The target is the archaeal succinate dehydrogenase subunit SdhD.

Target sequence: MSYEDRISDTLTKIGATITRGWYSVSERPERPPFGKELEYKVDELFWGKIHLRNEGDLYLLVISKDIFNWKDKISQLKVKGEIEDAAGGLLWLKENLDNLEEDMKYIKEYLSSLKK

Starting binder: SALYDAIFDELISIFTDIFYLKLSEIDDEEEFEEDFRYVERRIRRLLRILRRLKREFPGDETIQDFYETAQYVYRKLLKLQREKREEFRQ

The two are predicted to dock like this:
Amino acid sequence: MSYEDRISDTLTKIGATITRGWYSVSERPERPPFGKELEYKVDELFWGKIHLRNEGDLYLLVISKDIFNWKDKISQLKVKGEIEDAAGGLLWLKENLDNLEEDMKYIKEYLSSLKK
Amino acid sequence: SALYDAIFDELISIFTDIFYLKLSEIDDEEEFEEDFRYVERRIRRLLRILRRLKREFPGDETIQDFYETAQYVYRKLLKLQREKREEFRQ
Repeated sequence: MSYEDRISDTLTKIGATITRGWYSVSERPERPPFGKELEYKVDELFWGKIHLRNEGDLYLLVISKDIFNWKDKISQLKVKGEIEDAAGGLLWLKENLDNLEEDMKYIKEYLSSLKK
Repeated sequence: SALYDAIFDELISIFTDIFYLKLSEIDDEEEFEEDFRYVERRIRRLLRILRRLKREFPGDETIQDFYETAQYVYRKLLKLQREKREEFRQ
């Protein structure tokens, strides 16, 4: 089972919908790809992208319209991935497969709790 | 709305390009400046649109959030350019 398949299975297991399957990514069309992405959605809570670099690094982009600024929430977040950046409704994490599953479950619960 | 979705999608795309392109990791000065100019043109264009929308819809919190996020992204891009240019001089 490929790493891409394991990532896709993890997303399905947490209840995410894959809205666009894996596609290659380059800086510009004329340059060779440096990684692959897929796009996902979790209910009406958050959506985003998974980015897999050619060298194996894994990233999670989390997008929520319910968060005014993720920077204000960083101290509250109990994510295991490394927070690479946060701005507005955008949160960018460096992950591995185990952390990905845990963090996405956590973010799902975190955002659900904010609506109550 | 279709307009808000388009703005949000472009902002996400620009933010992603800064991180996915890993502009900080580009060793070649000419390659860095080309990719930087590409991202800079897009963010400048988005900021012009958002300034107009802020005037047309004062008090719209979504437009304000988009504008503040875009400003952050632009400042981050400019900071990166300054850091890379210093590295290229060494």

All structures and binding outcomes here are computed predictions, and none has been measured.

## Candidate 1

With the starting binder as the reference, how does F15->L + E31->D + E68->D fare?

Prediction: It ranks about the same, so the reference stays. In binder helix 1, F15 rests against target L61, D85, L90 and W92, while the smaller leucine keeps only L90. Shortening E31 in helix 2 breaks its salt bridge to target R31. Neither acid at binder position 68 makes a lasting contact.

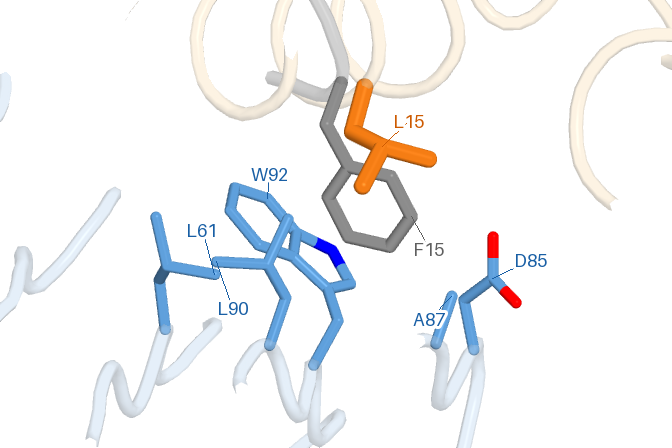
F15->L beside target L61, D85, L90 and W92, with the old side chain gray, the new one orange and target residues blue. Only one of the repeated predictions is pictured each time, with dashes for its possible hydrogen bonds; the text follows the consensus of the predictions, so the two can differ.

## Candidate 2

What comes of F15->K + R44->K + Y72->R?

Prediction: The ranking hardly moves, and the mutations are dropped. The binder shifts, and its K15 pairs with target D85. In helix 3, R72 loses the tyrosine's packing and its hydrogen bond to target D85, so a gain and a loss may cancel. Binder position 44 stays out of contact.

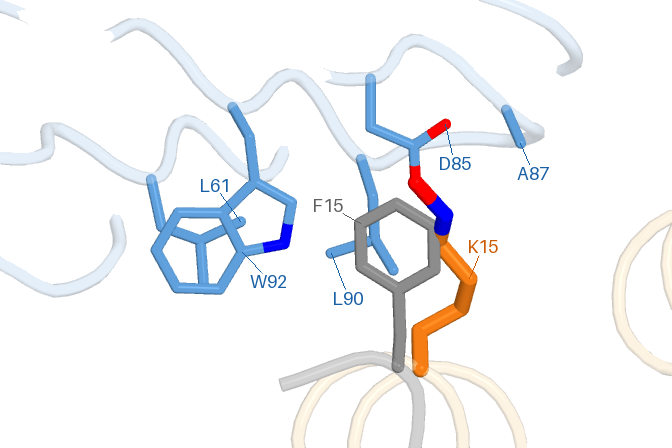
F15->K near target L61, D85, L90 and W92.

## Candidate 3

How does the loop mutation E25->D compare?

Prediction: It ties with the reference and is not kept. Glutamate only grazes target R53, whereas aspartate forms a salt bridge with it. Meanwhile, binder L21 leaves target E27 and F34, perhaps offsetting the new pair.

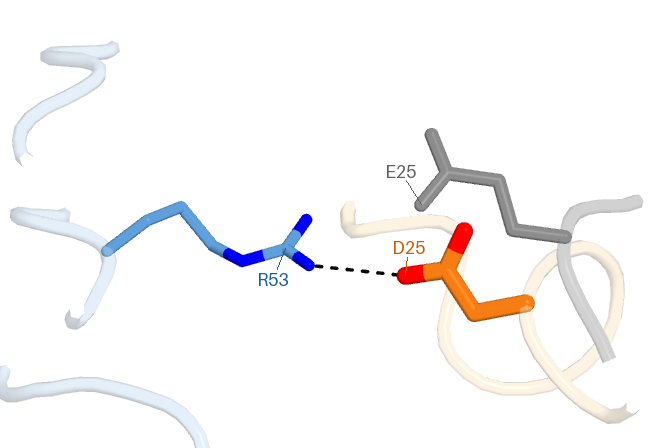
E25->D beside target R53.

## Candidate 4

What does T16->N do in helix 1?

Prediction: The candidate ranks level, and T16 stays. Threonine brushes target E37 and L61, and asparagine also reaches target K49 and W92. Both small polar side chains touch lightly, which probably explains the tie.

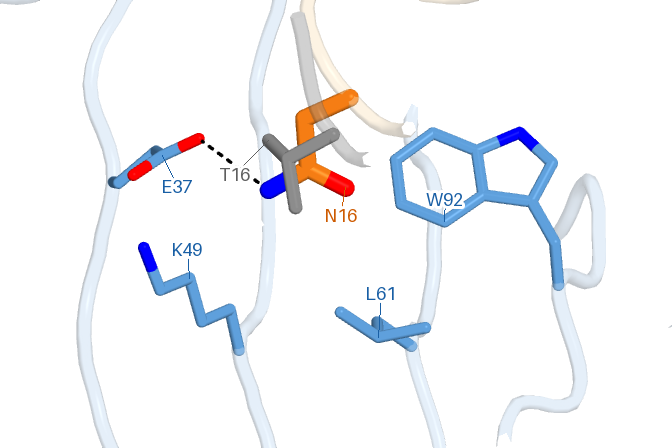
T16->N among target E37, K49, L61 and W92.

## Candidate 5

Where does F15->Y + Y20->F + Y38->R rank?

Prediction: About even with the reference, which stands. Binder Y15 uses its new hydroxyl to hydrogen-bond with target D85. Binder F20 loses the hydrogen bond to target E37 but still lies against target F34 and H51, suggesting that the ring does much of the work. Binder R38 lands near the like-charged target R28.

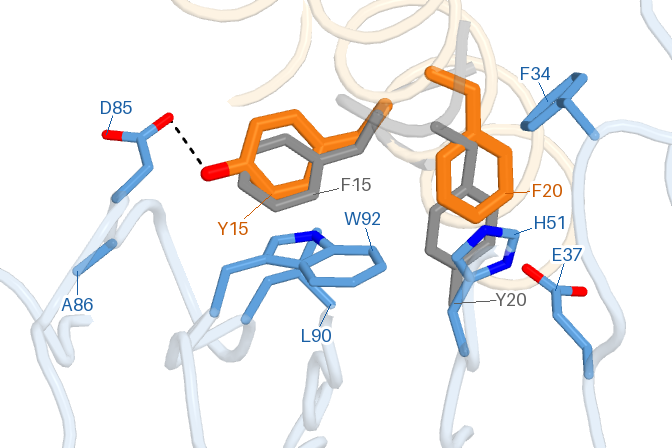
Y20->F + F15->Y with target F34, E37, H51, D85, L90 and W92.

## Candidate 6

What is the effect of Q64->D?

Prediction: There is no appreciable change in rank, so Q64 remains. This helix 3 position has no stable contact with the target, with or without the negative charge.

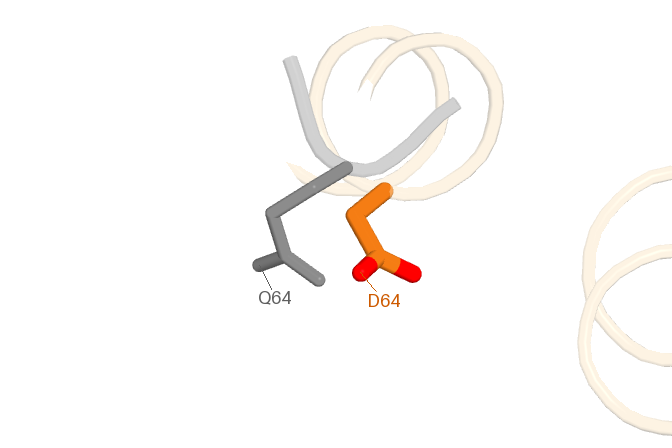
Q64->D, with no target residue close enough to draw.

## Candidate 7

How does the binder respond to L78->R?

Prediction: It performs much as before in silico, and the mutation is set aside. Neither side chain engages the target from this helix 3 position, although binder F15 slips off target L61.

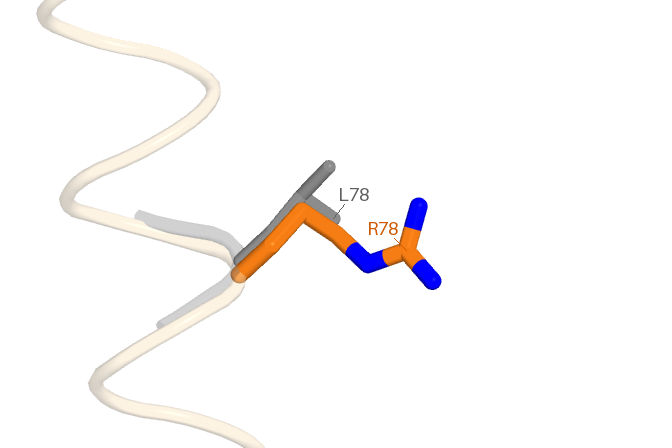
L78->R, with no target residue near enough to show.

## Candidate 8

What follows from K22->H in helix 1?

Prediction: The candidate matches the reference, so K22 stays. Lysine hydrogen-bonds to target Y59 but sits against the positive target R53. Histidine instead rests on target E27 and F34, and relief from repulsion may balance the lost bond.

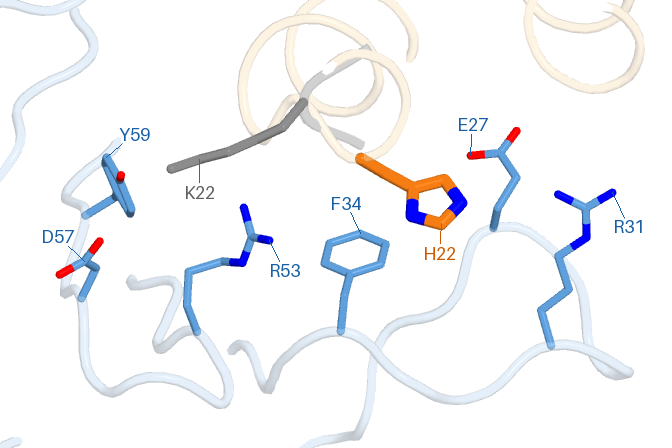
K22->H near target E27, F34, R53 and Y59.

## Candidate 9

How does D5->Q + E34->D + D35->E perform?

Prediction: It ranks on a par with the reference and is not adopted. Neutral Q5 gives up the salt bridge to target K65. The swapped acids in helix 2 still pair with target R28 and R31, so charge seems to matter more than length there.

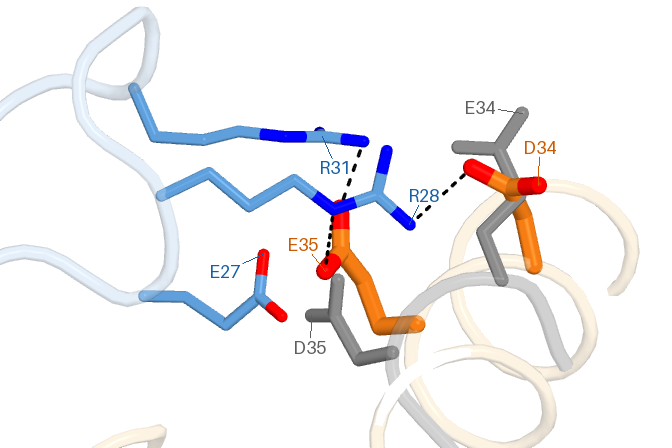
D35->E + E34->D beside target E27, R28 and R31.

## Candidate 10

What happens with F19->W + Y20->D + Y72->K?

Prediction: The candidate underperforms in silico and is discarded. It cannot be placed reliably on the target, so its contacts are unknown. In the reference, binder F19 lies against target D85 and W92, Y20 against target F34, E37, H51 and W92, and Y72 against target K71, D85 and A87. Replacing a ring with an acid near target E37 is a plausible cause, but no mutation can be singled out.

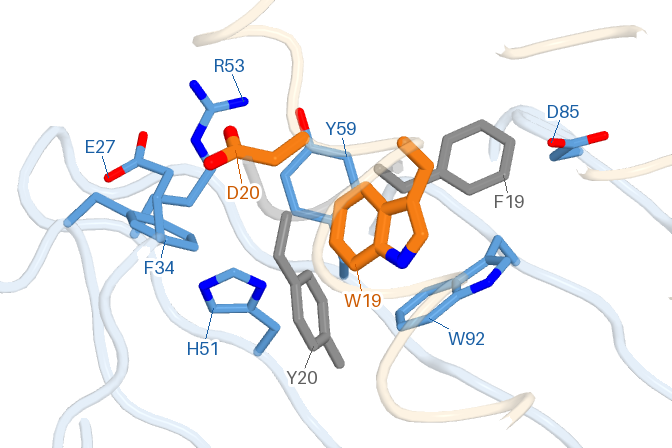
Y20->D + F19->W with target F34, H51, R53, D85 and W92.

## Candidate 11

Where does F15->R rank?

Prediction: It ranks far better and becomes the reference. Arginine trades the ring's contacts with target L61 and W92 for a salt bridge to target D85 and a hydrogen bond to the backbone of target A87, while still touching target L90. The binder shifts, bringing its Y20 to target K49, its K22 to target E84 and its L23 to target F34. Lysine also reaches target D85 in candidate 2 without a net gain, so the difference may lie in the backbone bond or in keeping binder Y72.

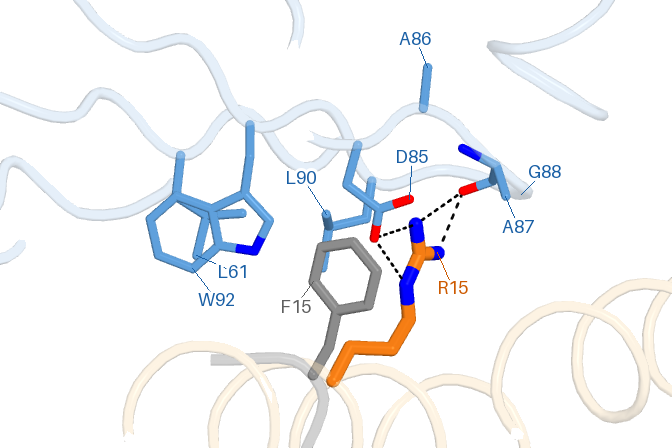
F15->R among target L61, D85, A87, L90 and W92.

## Candidate 12

With R15 in place, how does F8->Q + D35->E + T69->Y fare?

Prediction: It underperforms by a wide margin in silico, and the reference holds. In helix 1, F8 covers target W47, I63, K65 and G89, whereas glutamine touches only K65. Binder D5 also loses its salt bridge there. Binder E35 still pairs with target R28, and Y69 adds a hydrogen bond to the backbone of target A87. Lost hydrophobic packing is the likeliest cause, though it is not tested alone.

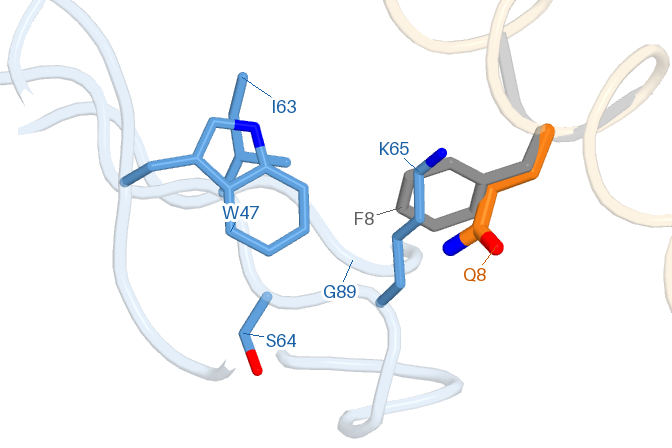
F8->Q beside target W47, I63, K65 and G89.

## Candidate 13

What comes of F8->V + E31->D + Y72->F?

Prediction: This candidate ranks far worse and is dropped. Valine is hydrophobic but apparently too short to reach target W47 and I63. Binder D31 keeps the salt bridge to target R31, while F72 loses the hydrogen bond to target D85. Together with candidate 12, this points to a need for the F8 ring, although the other mutations may contribute.

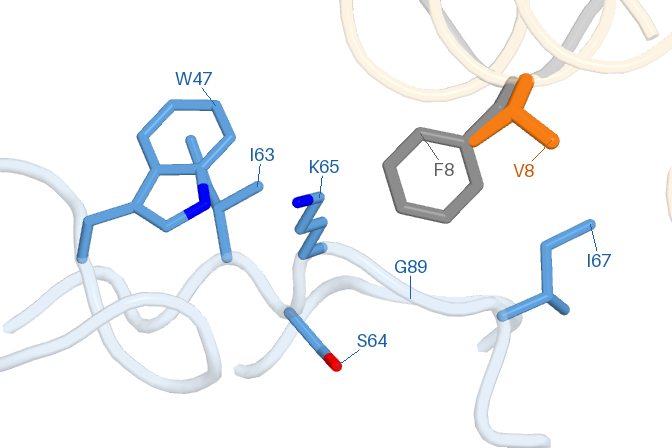
F8->V near target W47, I63, K65 and G89.

## Candidate 14

How does L23->F in helix 1 compare?

Prediction: It ranks worse, so L23 stays. Leucine nestles among target F34, H51, R53 and Y59. Phenylalanine loses target H51, and the links from binder Y20 to target K49 and from binder E25 to target R53 break. The larger, rigid ring may fit this site poorly.

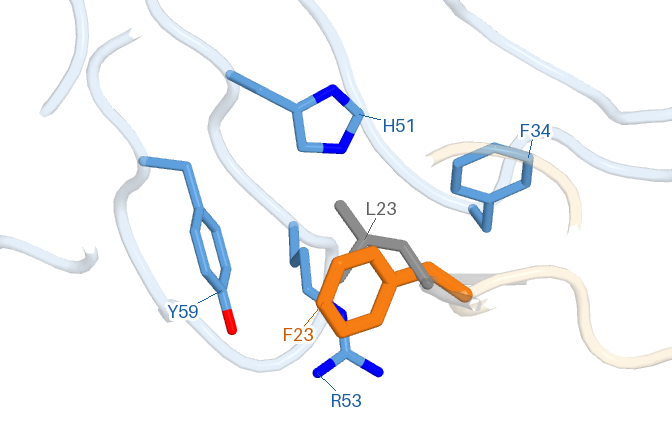
L23->F among target F34, H51, R53 and Y59.

## Candidate 15

What does L23->Q do at the same site?

Prediction: The reference outperforms it in silico and is retained. Glutamine hydrogen-bonds to target R53 but leaves target H51 and Y59, and binder Y20 again loses its bond to target K49. Polar contacts seem a poor substitute for leucine's fit among these rings.

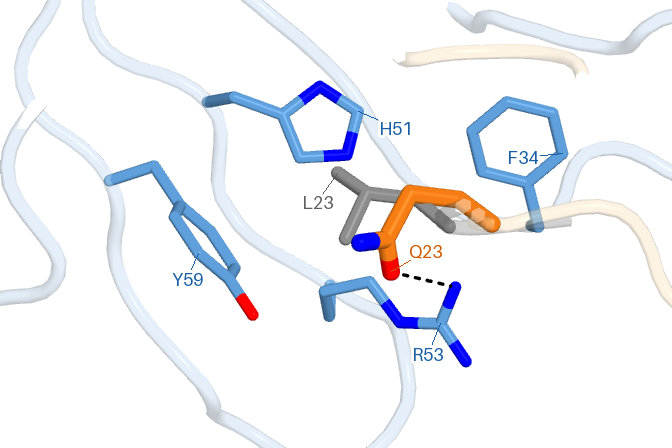
L23->Q among target F34, H51, R53 and Y59.

## Candidate 16

How does R15->Q + T16->I + E31->L perform?

Prediction: It outperforms the reference in silico and replaces it. Binder Q15 stays against target L90 but gives up the bonds to target D85 and A87, so those are dispensable in this combination. Binder I16 settles onto target K49, which threonine only skims, and L31 leans on target R31 without a salt bridge. Binder F8 and L11 also gain target F68, and K22 gains target W92. Added nonpolar packing may outweigh the lost polar bonds, but no single mutation can take the credit.

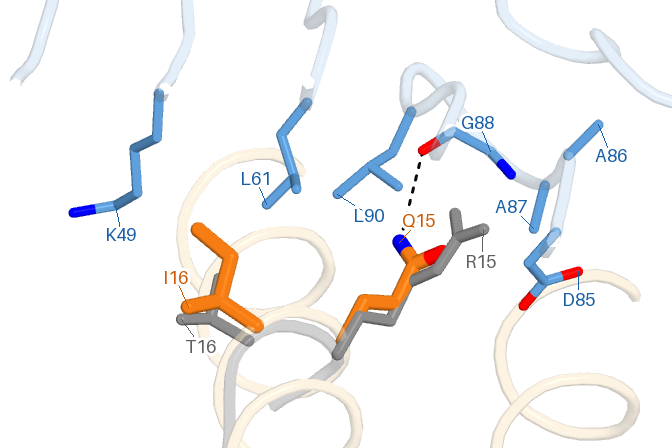
R15->Q + T16->I with target K49, L61, D85, A87 and L90.

## What the target wants

The best design overall is candidate 16, which ranks far better than the start and has a confidently predicted interface. Its net mutations are F15->Q + T16->I + E31->L.

Final binder: SALYDAIFDELISIQIDIFYLKLSEIDDEELFEEDFRYVERRIRRLLRILRRLKREFPGDETIQDFYETAQYVYRKLLKLQREKREEFRQ

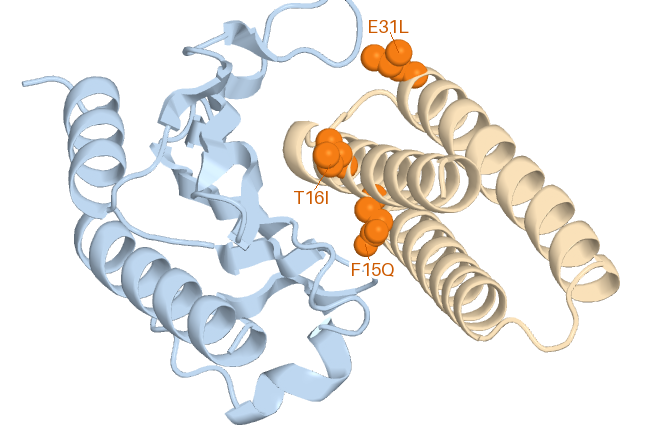
The final complex, with the target pale blue, the binder pale orange and side chains that differ from the start as orange spheres.

The predictions favor a helix that lays hydrophobic side chains across the target's strands. Binder position 8 appears to need a large ring against target W47 and I63, and position 23 prefers leucine among target F34, H51 and Y59. Between them, binder I12, I16, F19 and Y20 continue the modelled packing. Position 15 depends on context: arginine brings a large gain alone, yet glutamine together with I16 and L31 ranks better still.

Around this core, the favored model pairs binder acids at 34 and 35 with target R28, binder K22 with target E84, and binder Y72 and K76 with target D85. Some outer salt bridges, such as those from binder positions 5 and 31, can be lost in combinations that rank no worse.

The predictions argue against phenylalanine or glutamine at binder position 23. Less certainly, since the evidence comes from combined mutations, they also disfavor a small or polar residue at 8 and an acid in place of the ring at 20.